The site on this ABM domain-containing protein from a Chloroflexia bacterium posed a problem of mixed chemistry. Aromatic and aliphatic side chains lay among acidic and basic ones, on helices next to a strand and a proline-rich loop. A binder had to cover nonpolar surface while accommodating the charges around it.

Target sequence: MAVAFVRDIPGVAPEVYDAIVAQMGLDEEPPVGLIVHAAGSFGENTWREIEVWDSREAWETFYRDRIVPAVVRVLVESVLDGPPPPEPEYMDVHDLIQ

Starting nanobody: QVQLQESGGGLVQPGGSLRLSCAASGSVSRVLDAGWYRQDPGKGRELVALIRILMSIEYAGSVKGRFTISRDNAKNTVYLEMSSLKPEDTAVYYCNAMVDLRDGGLEDFWGQGTQVTVSS

All structures and binding outcomes described here were predicted from models of the target–binder complex, and none was measured. Residues are numbered sequentially along each chain, not by an antibody convention. Each trial altered the incumbent, the best design up to that point, and its changes were kept only if the variant ranked higher.

## Trial 1: Arg30Val and Met55Tyr

The binder received Arg30Val in CDR1 and Met55Tyr in CDR2. The starting design had no reliable docked position, so neither original residue had assignable contacts. With both changes, affinity was predicted to fall. The variant's placement was also uncertain, and the two effects could not be separated.

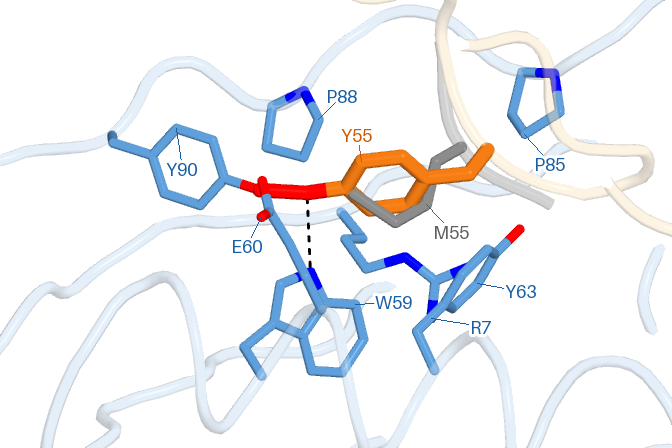
Met55Tyr is shown with target residues including Trp59, Glu60 and Tyr63, with the old side chain gray, the new one orange and the target's residues blue. Here and below, any dashes link polar atoms that lie close in one sampled model; some don't hold up in repeat predictions, and the text doesn't count them.

## Trial 2: Leu54Asp

Leu54Asp put a carboxylate in place of a nonpolar CDR2 side chain whose partners were undetermined. The variant was expected to come out behind the incumbent. It did not dock convincingly, leaving no contacts to explain the result.

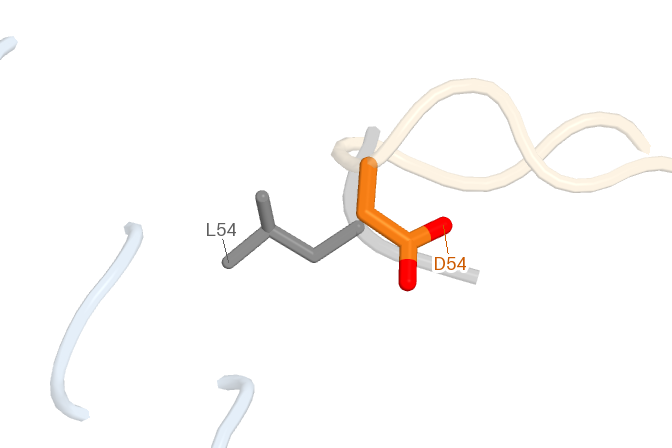
Leu54Asp is shown with the old binder overlaid on the new pose and no target residue near enough to draw.

## Trial 3: Leu32Tyr and Ser56Thr

Leu32Tyr added an aromatic ring to CDR1, and Ser56Thr added a methyl branch to CDR2. Neither original residue had known partners. In silico, affinity declined relative to the incumbent. The binding mode remained unresolved, and neither change could be singled out.

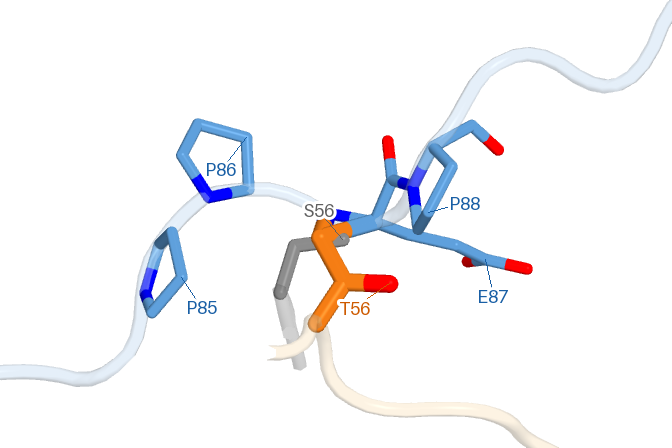
Ser56Thr is shown with target Pro85, Pro86, Glu87 and Pro88.

## Trial 4: Leu54Phe

Leu54Phe kept this CDR2 position nonpolar but enlarged it, with the leucine's contacts still undefined. Carrying the ring, the binder was predicted to lose affinity. No dependable pose emerged to show why, and the starting design remained the incumbent.

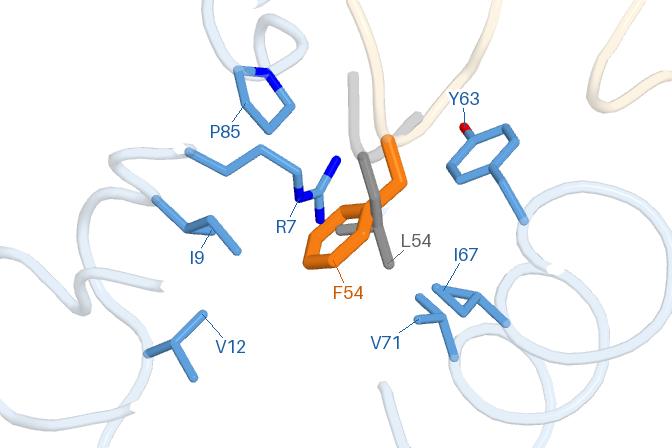
Leu54Phe is shown with target residues including Arg7, Ile9, Tyr63 and Val71.

## Trial 5: Met98Trp

Met98Trp replaced a flexible CDR3 side chain, of unknown contacts, with a broad, rigid indole. The variant was expected to come out ahead, and it became the incumbent. The complex now adopted a credible pose, with Trp98 lying against target Arg64 and Val68. An indole can cover both a valine and the long side chain of an arginine, which probably helped anchor the binder on this helix.

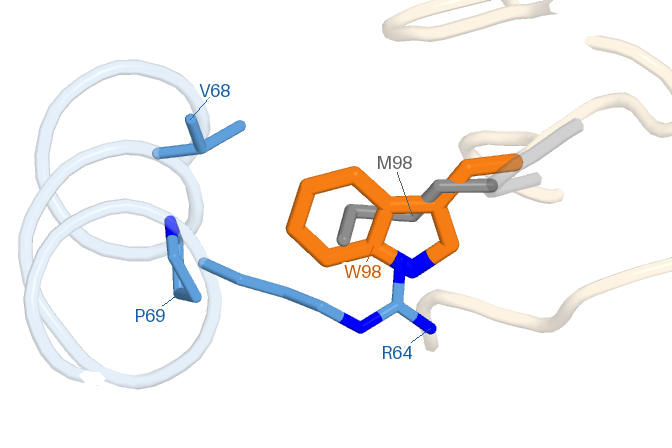
Met98Trp is shown with target Arg64, Val68 and Pro69.

## Trial 6: Asp100Met

Asp100Met altered a CDR3 residue that only grazed target Val72. Computed affinity was on par with the incumbent, and the change was not kept.

The pose shifted. Met100 packed against target Pro69, Val72 and Arg73, and the backbone of binder Gly104 hydrogen-bonded to that arginine. Binder Arg52 also escaped the like charge of target Arg56. However, binder Asp33 lost both its hydrogen bond and its packing with target Tyr63, so gains and losses apparently cancelled.

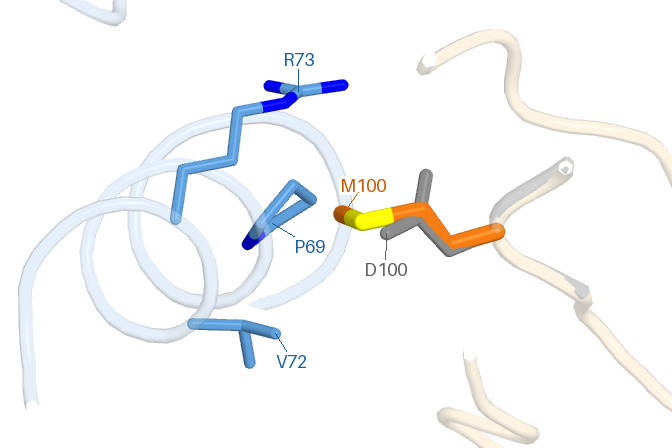
Asp100Met is shown with target Pro69, Val72 and Arg73, with the old binder overlaid on the new pose.

## Trial 7: Leu54Val

Leu54Val shortened a CDR2 side chain that in the incumbent rested on target Tyr63, Val68, Val71 and Val79, while its backbone hydrogen-bonded to target Arg7 and Tyr63. With valine, affinity was predicted to fall. The complex lost its defined pose. Valine is still hydrophobic, but it may have lacked the reach and shape to fill this patch.

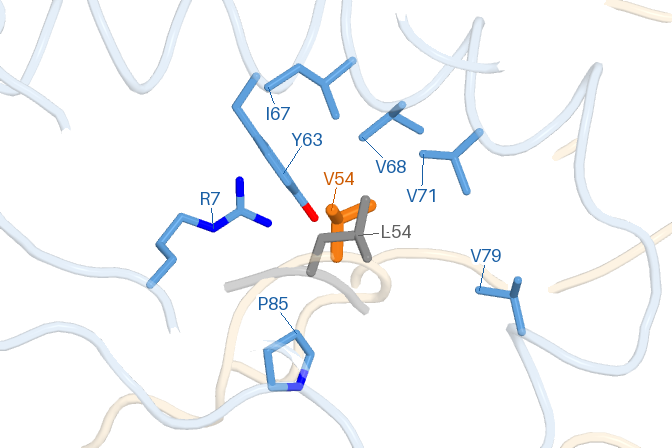
Leu54Val is shown with target residues including Arg7, Tyr63, Val68, Val71 and Val79.

## Trial 8: Leu54Asp and Ile57Tyr

Leu54Asp was paired with Ile57Tyr, also in CDR2. The leucine occupied the target's tyrosine and valine patch, whereas the isoleucine only brushed target Glu87. The variant was expected to come out far behind the incumbent. It could not be placed reliably. Burying a carboxylate among nonpolar groups was a plausible cost, although the tyrosine's share was unknown.

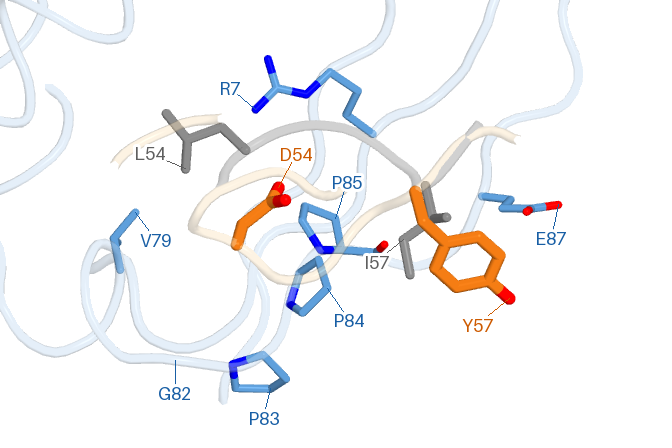
Leu54Asp and Ile57Tyr are shown with target residues including Arg7, Val79, Pro84 and Glu87, with the variant overlaid on the earlier pose.

## Trial 9: Arg30Leu

Arg30Leu removed a CDR1 arginine that packed against target Leu80 and formed a salt bridge with target Asp81. In silico, affinity declined. The variant had no trustworthy binding mode. Leucine offered nonpolar surface but lacked arginine's length and polar tip, either of which may have mattered beside this leucine–aspartate pair.

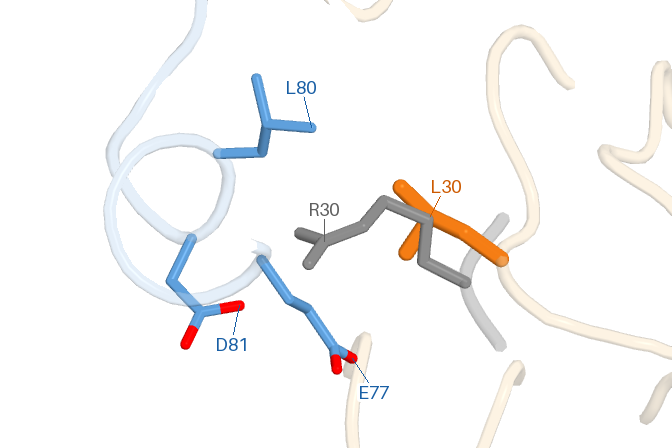
Arg30Leu is shown with target Glu77, Leu80 and Asp81.

## Trial 10: Leu32Thr

Leu32Thr placed a smaller, hydroxyl-bearing residue where the CDR1 leucine met target Val72. The binder's affinity was predicted to drop. Its position on the target became uncertain, possibly because threonine gave the valine too little hydrocarbon to pack against.

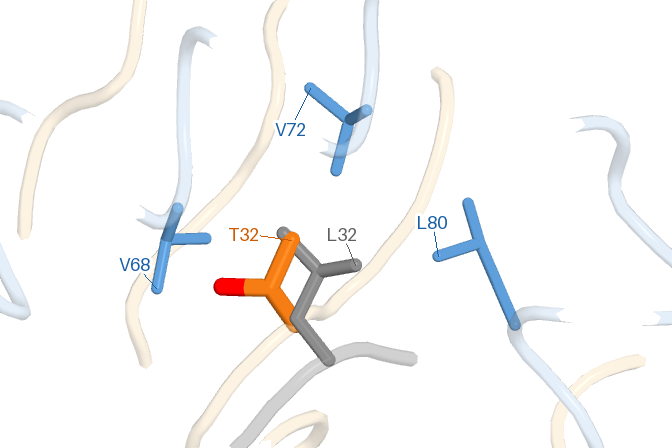
Leu32Thr is shown with target Val68, Val72 and Leu80.

## Trial 11: Arg52Ile

Arg52Ile changed a CDR2 residue with mixed surroundings. The arginine formed a salt bridge with target Glu60 and lay against target Tyr63, but also sat near the like charge of target Arg56. The variant was expected to trail the incumbent by a wide margin. No clear pose survived, suggesting that arginine's contacts outweighed any repulsion that isoleucine relieved.

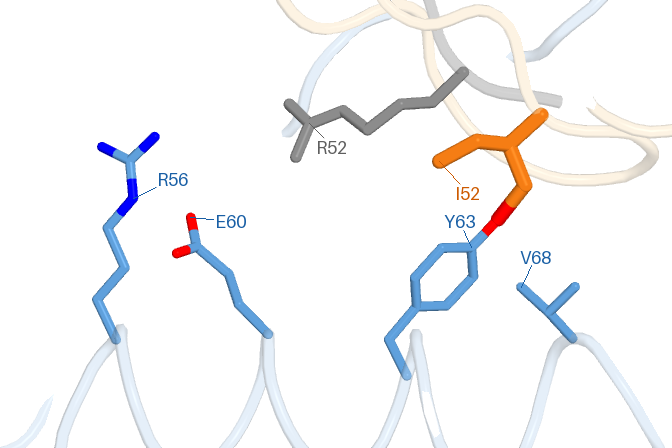
Arg52Ile is shown with target Arg56, Glu60, Tyr63 and Val68.

## Trial 12: Leu54Asn

Leu54Asn substituted a neutral amide of similar size for the leucine on target Tyr63, Val68, Val71 and Val79. Computed affinity declined steeply. Docking was again inconclusive, but the result implied that polarity was costly here even without a charge. Together with the valine and phenylalanine variants, it pointed to a need for both leucine's hydrophobicity and its shape.

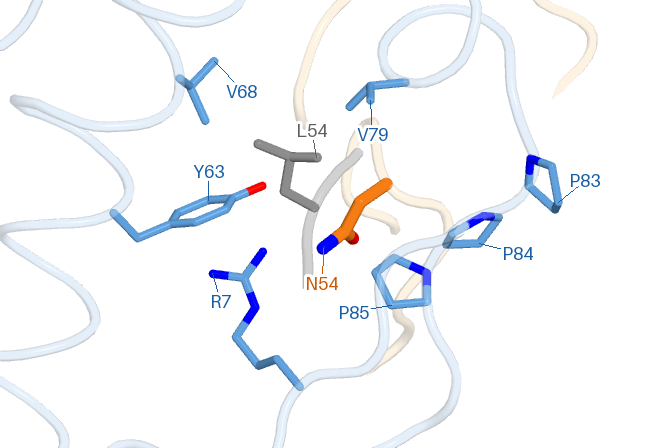
Leu54Asn is shown with target residues including Arg7, Tyr63, Val68 and Val79, with the variant overlaid on the earlier pose.

## Trial 13: Arg52Glu

Arg52Glu reversed the charge of the binder residue that paired with target Glu60, packed against Tyr63 and approached Arg56. With glutamate, affinity was predicted to fall. The pose became unreliable. Glutamate might complement target Arg56, but it would repel Glu60 and give up arginine's contact with the tyrosine. The drop was smaller than with isoleucine, so charge alone did not explain this position.

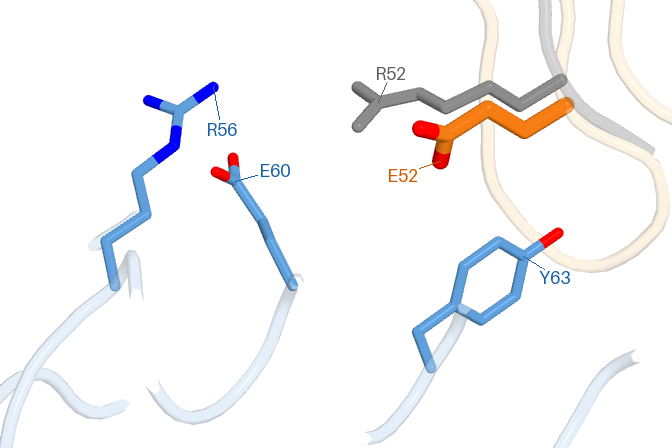
Arg52Glu is shown with target Arg56, Glu60 and Tyr63.

## Trial 14: Ser56Ala

Ser56Ala removed the hydroxyl from a CDR2 residue that lay against target Glu87, in the proline-rich loop. The variant was expected to come out far ahead, and it became the incumbent, carrying Met98Trp and Ser56Ala.

Ala56 kept the Glu87 contact. Binder Met55 gained packing with target Glu60 and binder Ile57 with target Pro84, while binder Leu54 lost touch with target Val71. The serine had shown no hydrogen bond to the target, so removing its hydroxyl may have eased burial and let CDR2 settle. These modest rearrangements did not fully explain so large a gain.

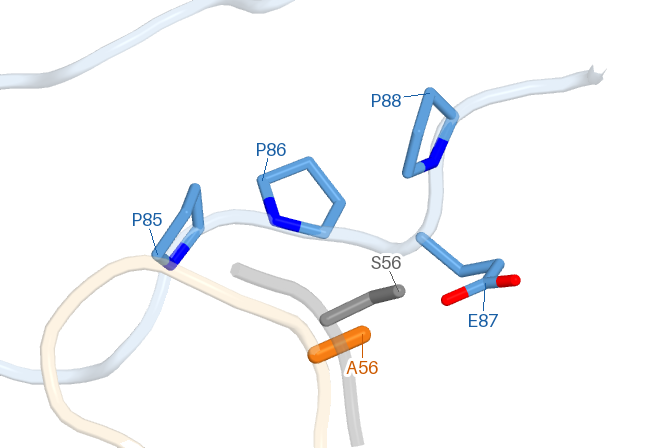
Ser56Ala is shown with target Pro85, Pro86, Glu87 and Pro88.

## Trial 15: Leu32Ile

Leu32Ile moved the branch point of the CDR1 side chain that touched target Val72. In silico, affinity matched the incumbent, which was retained.

Ile32 still packed against Val72. Binder Ile53 gained contacts with target Val71 and Leu80, and framework Asn73 hydrogen-bonded to target Asp81. In exchange, binder Leu54 lost its backbone hydrogen bond and packing with target Tyr63, and binder Met55 left target Glu60. Unlike threonine, isoleucine seemed to supply enough nonpolar bulk.

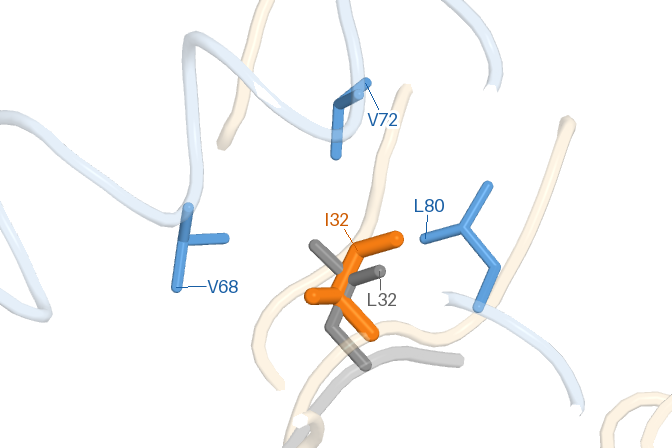
Leu32Ile is shown with target Val68, Val72 and Leu80.

## Trial 16: Arg52Lys

Arg52Lys preserved the positive charge of a CDR2 residue whose steady contact in this incumbent was with target Tyr63. With lysine, affinity was predicted to fall sharply.

Lys52 made only marginal contact with target Tyr63 and Pro84, and new packing between binder Asp100 and target Val72 did not compensate. Arginine's flat guanidinium group can lie against an aromatic ring in a way that lysine, isoleucine and glutamate cannot reproduce. That shared deficit may explain why all three ranked lower.

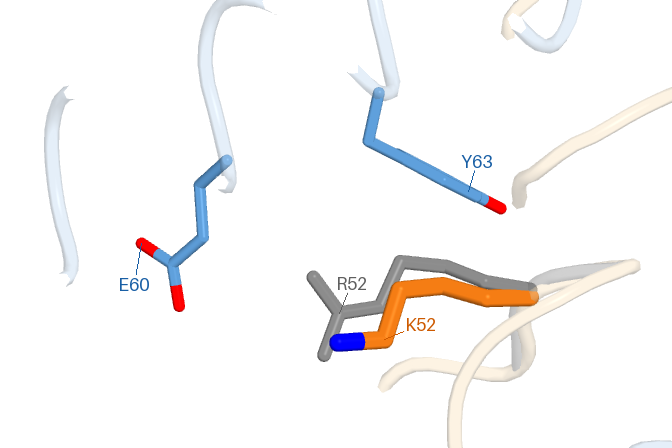
Arg52Lys is shown with target Glu60 and Tyr63.

## Trial 17: Ala56Pro and Asp108Asn

Ala56Pro altered the CDR2 residue resting on target Glu87, and Asp108Asn neutralized a CDR3 residue that formed a salt bridge with target Arg64. The variant was expected to come out ahead, and both changes were carried forward.

Pro56 packed against target Pro86 as well as Glu87, whereas Asn108 had no persistent partner. Binder Arg52 regained its salt bridge with target Glu60, binder Met55 reached target Trp59, and framework Asn73 hydrogen-bonded to the backbone of target Leu80. Binder Arg30 lost its salt bridge with target Asp81, and binder Leu54 lost its hydrogen bond and packing with target Tyr63. Proline may have stiffened CDR2 and matched the target's proline-rich loop, but neither change was tested alone, so neither could be credited.

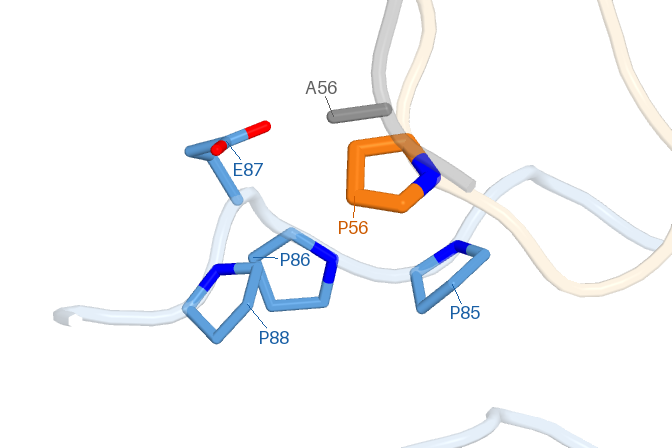
Ala56Pro is shown with target Pro85, Pro86, Glu87 and Pro88.

## The resulting design

The best design came from trial 17 and differed from the start by Ser56Pro, Met98Trp and Asp108Asn. It was predicted to bind far better than the starting nanobody, with moderate confidence in its modeled interface.

Final sequence: QVQLQESGGGLVQPGGSLRLSCAASGSVSRVLDAGWYRQDPGKGRELVALIRILMPIEYAGSVKGRFTISRDNAKNTVYLEMSSLKPEDTAVYYCNAWVDLRDGGLENFWGQGTQVTVSS

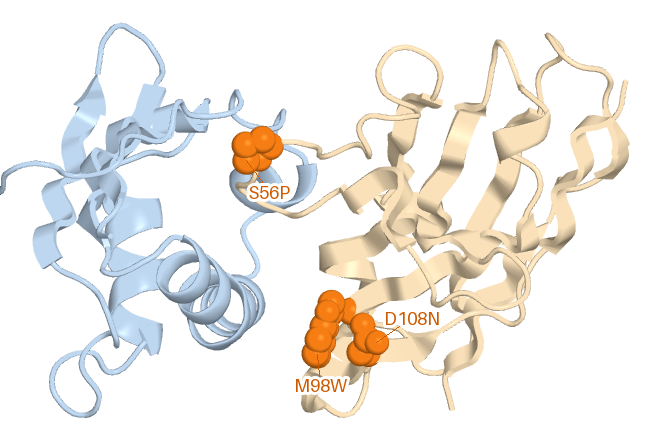
The whole final complex is shown with the target pale blue, the binder pale orange and side chains that differ from the start as orange spheres.

## What the predictions favored

CDR2 supplied much of the interface. The predictions favored arginine at binder position 52, against target Tyr63 and Glu60, and leucine at 54, against target Val79 with its backbone bonded to Arg7. At 56 they favored a compact nonpolar residue facing the proline-rich loop: alanine, or proline when accompanied by Asn108. Binder Ile53 covered target Val68 and Val71, Met55 covered Trp59 and Tyr63, and Ile57 met Pro84, although none of these three was varied alone.

Outside CDR2, the predictions favored tryptophan at binder position 98 against target Arg64, leucine or isoleucine at 32 against Val72, and arginine at 30 beside Leu80. Binder Asp33 hydrogen-bonded to target Tyr63, Asn73 to Leu80 and Asp81, and Leu106 packed against Val68 and Pro69. Position 100 tolerated aspartate or methionine, and the final design did without the salt bridges from positions 30 and 108.

The changes to avoid, on these predictions, were polar, shorter or aromatic replacements for binder Leu54, threonine at 32, leucine at 30, and isoleucine, glutamate or even lysine in place of Arg52.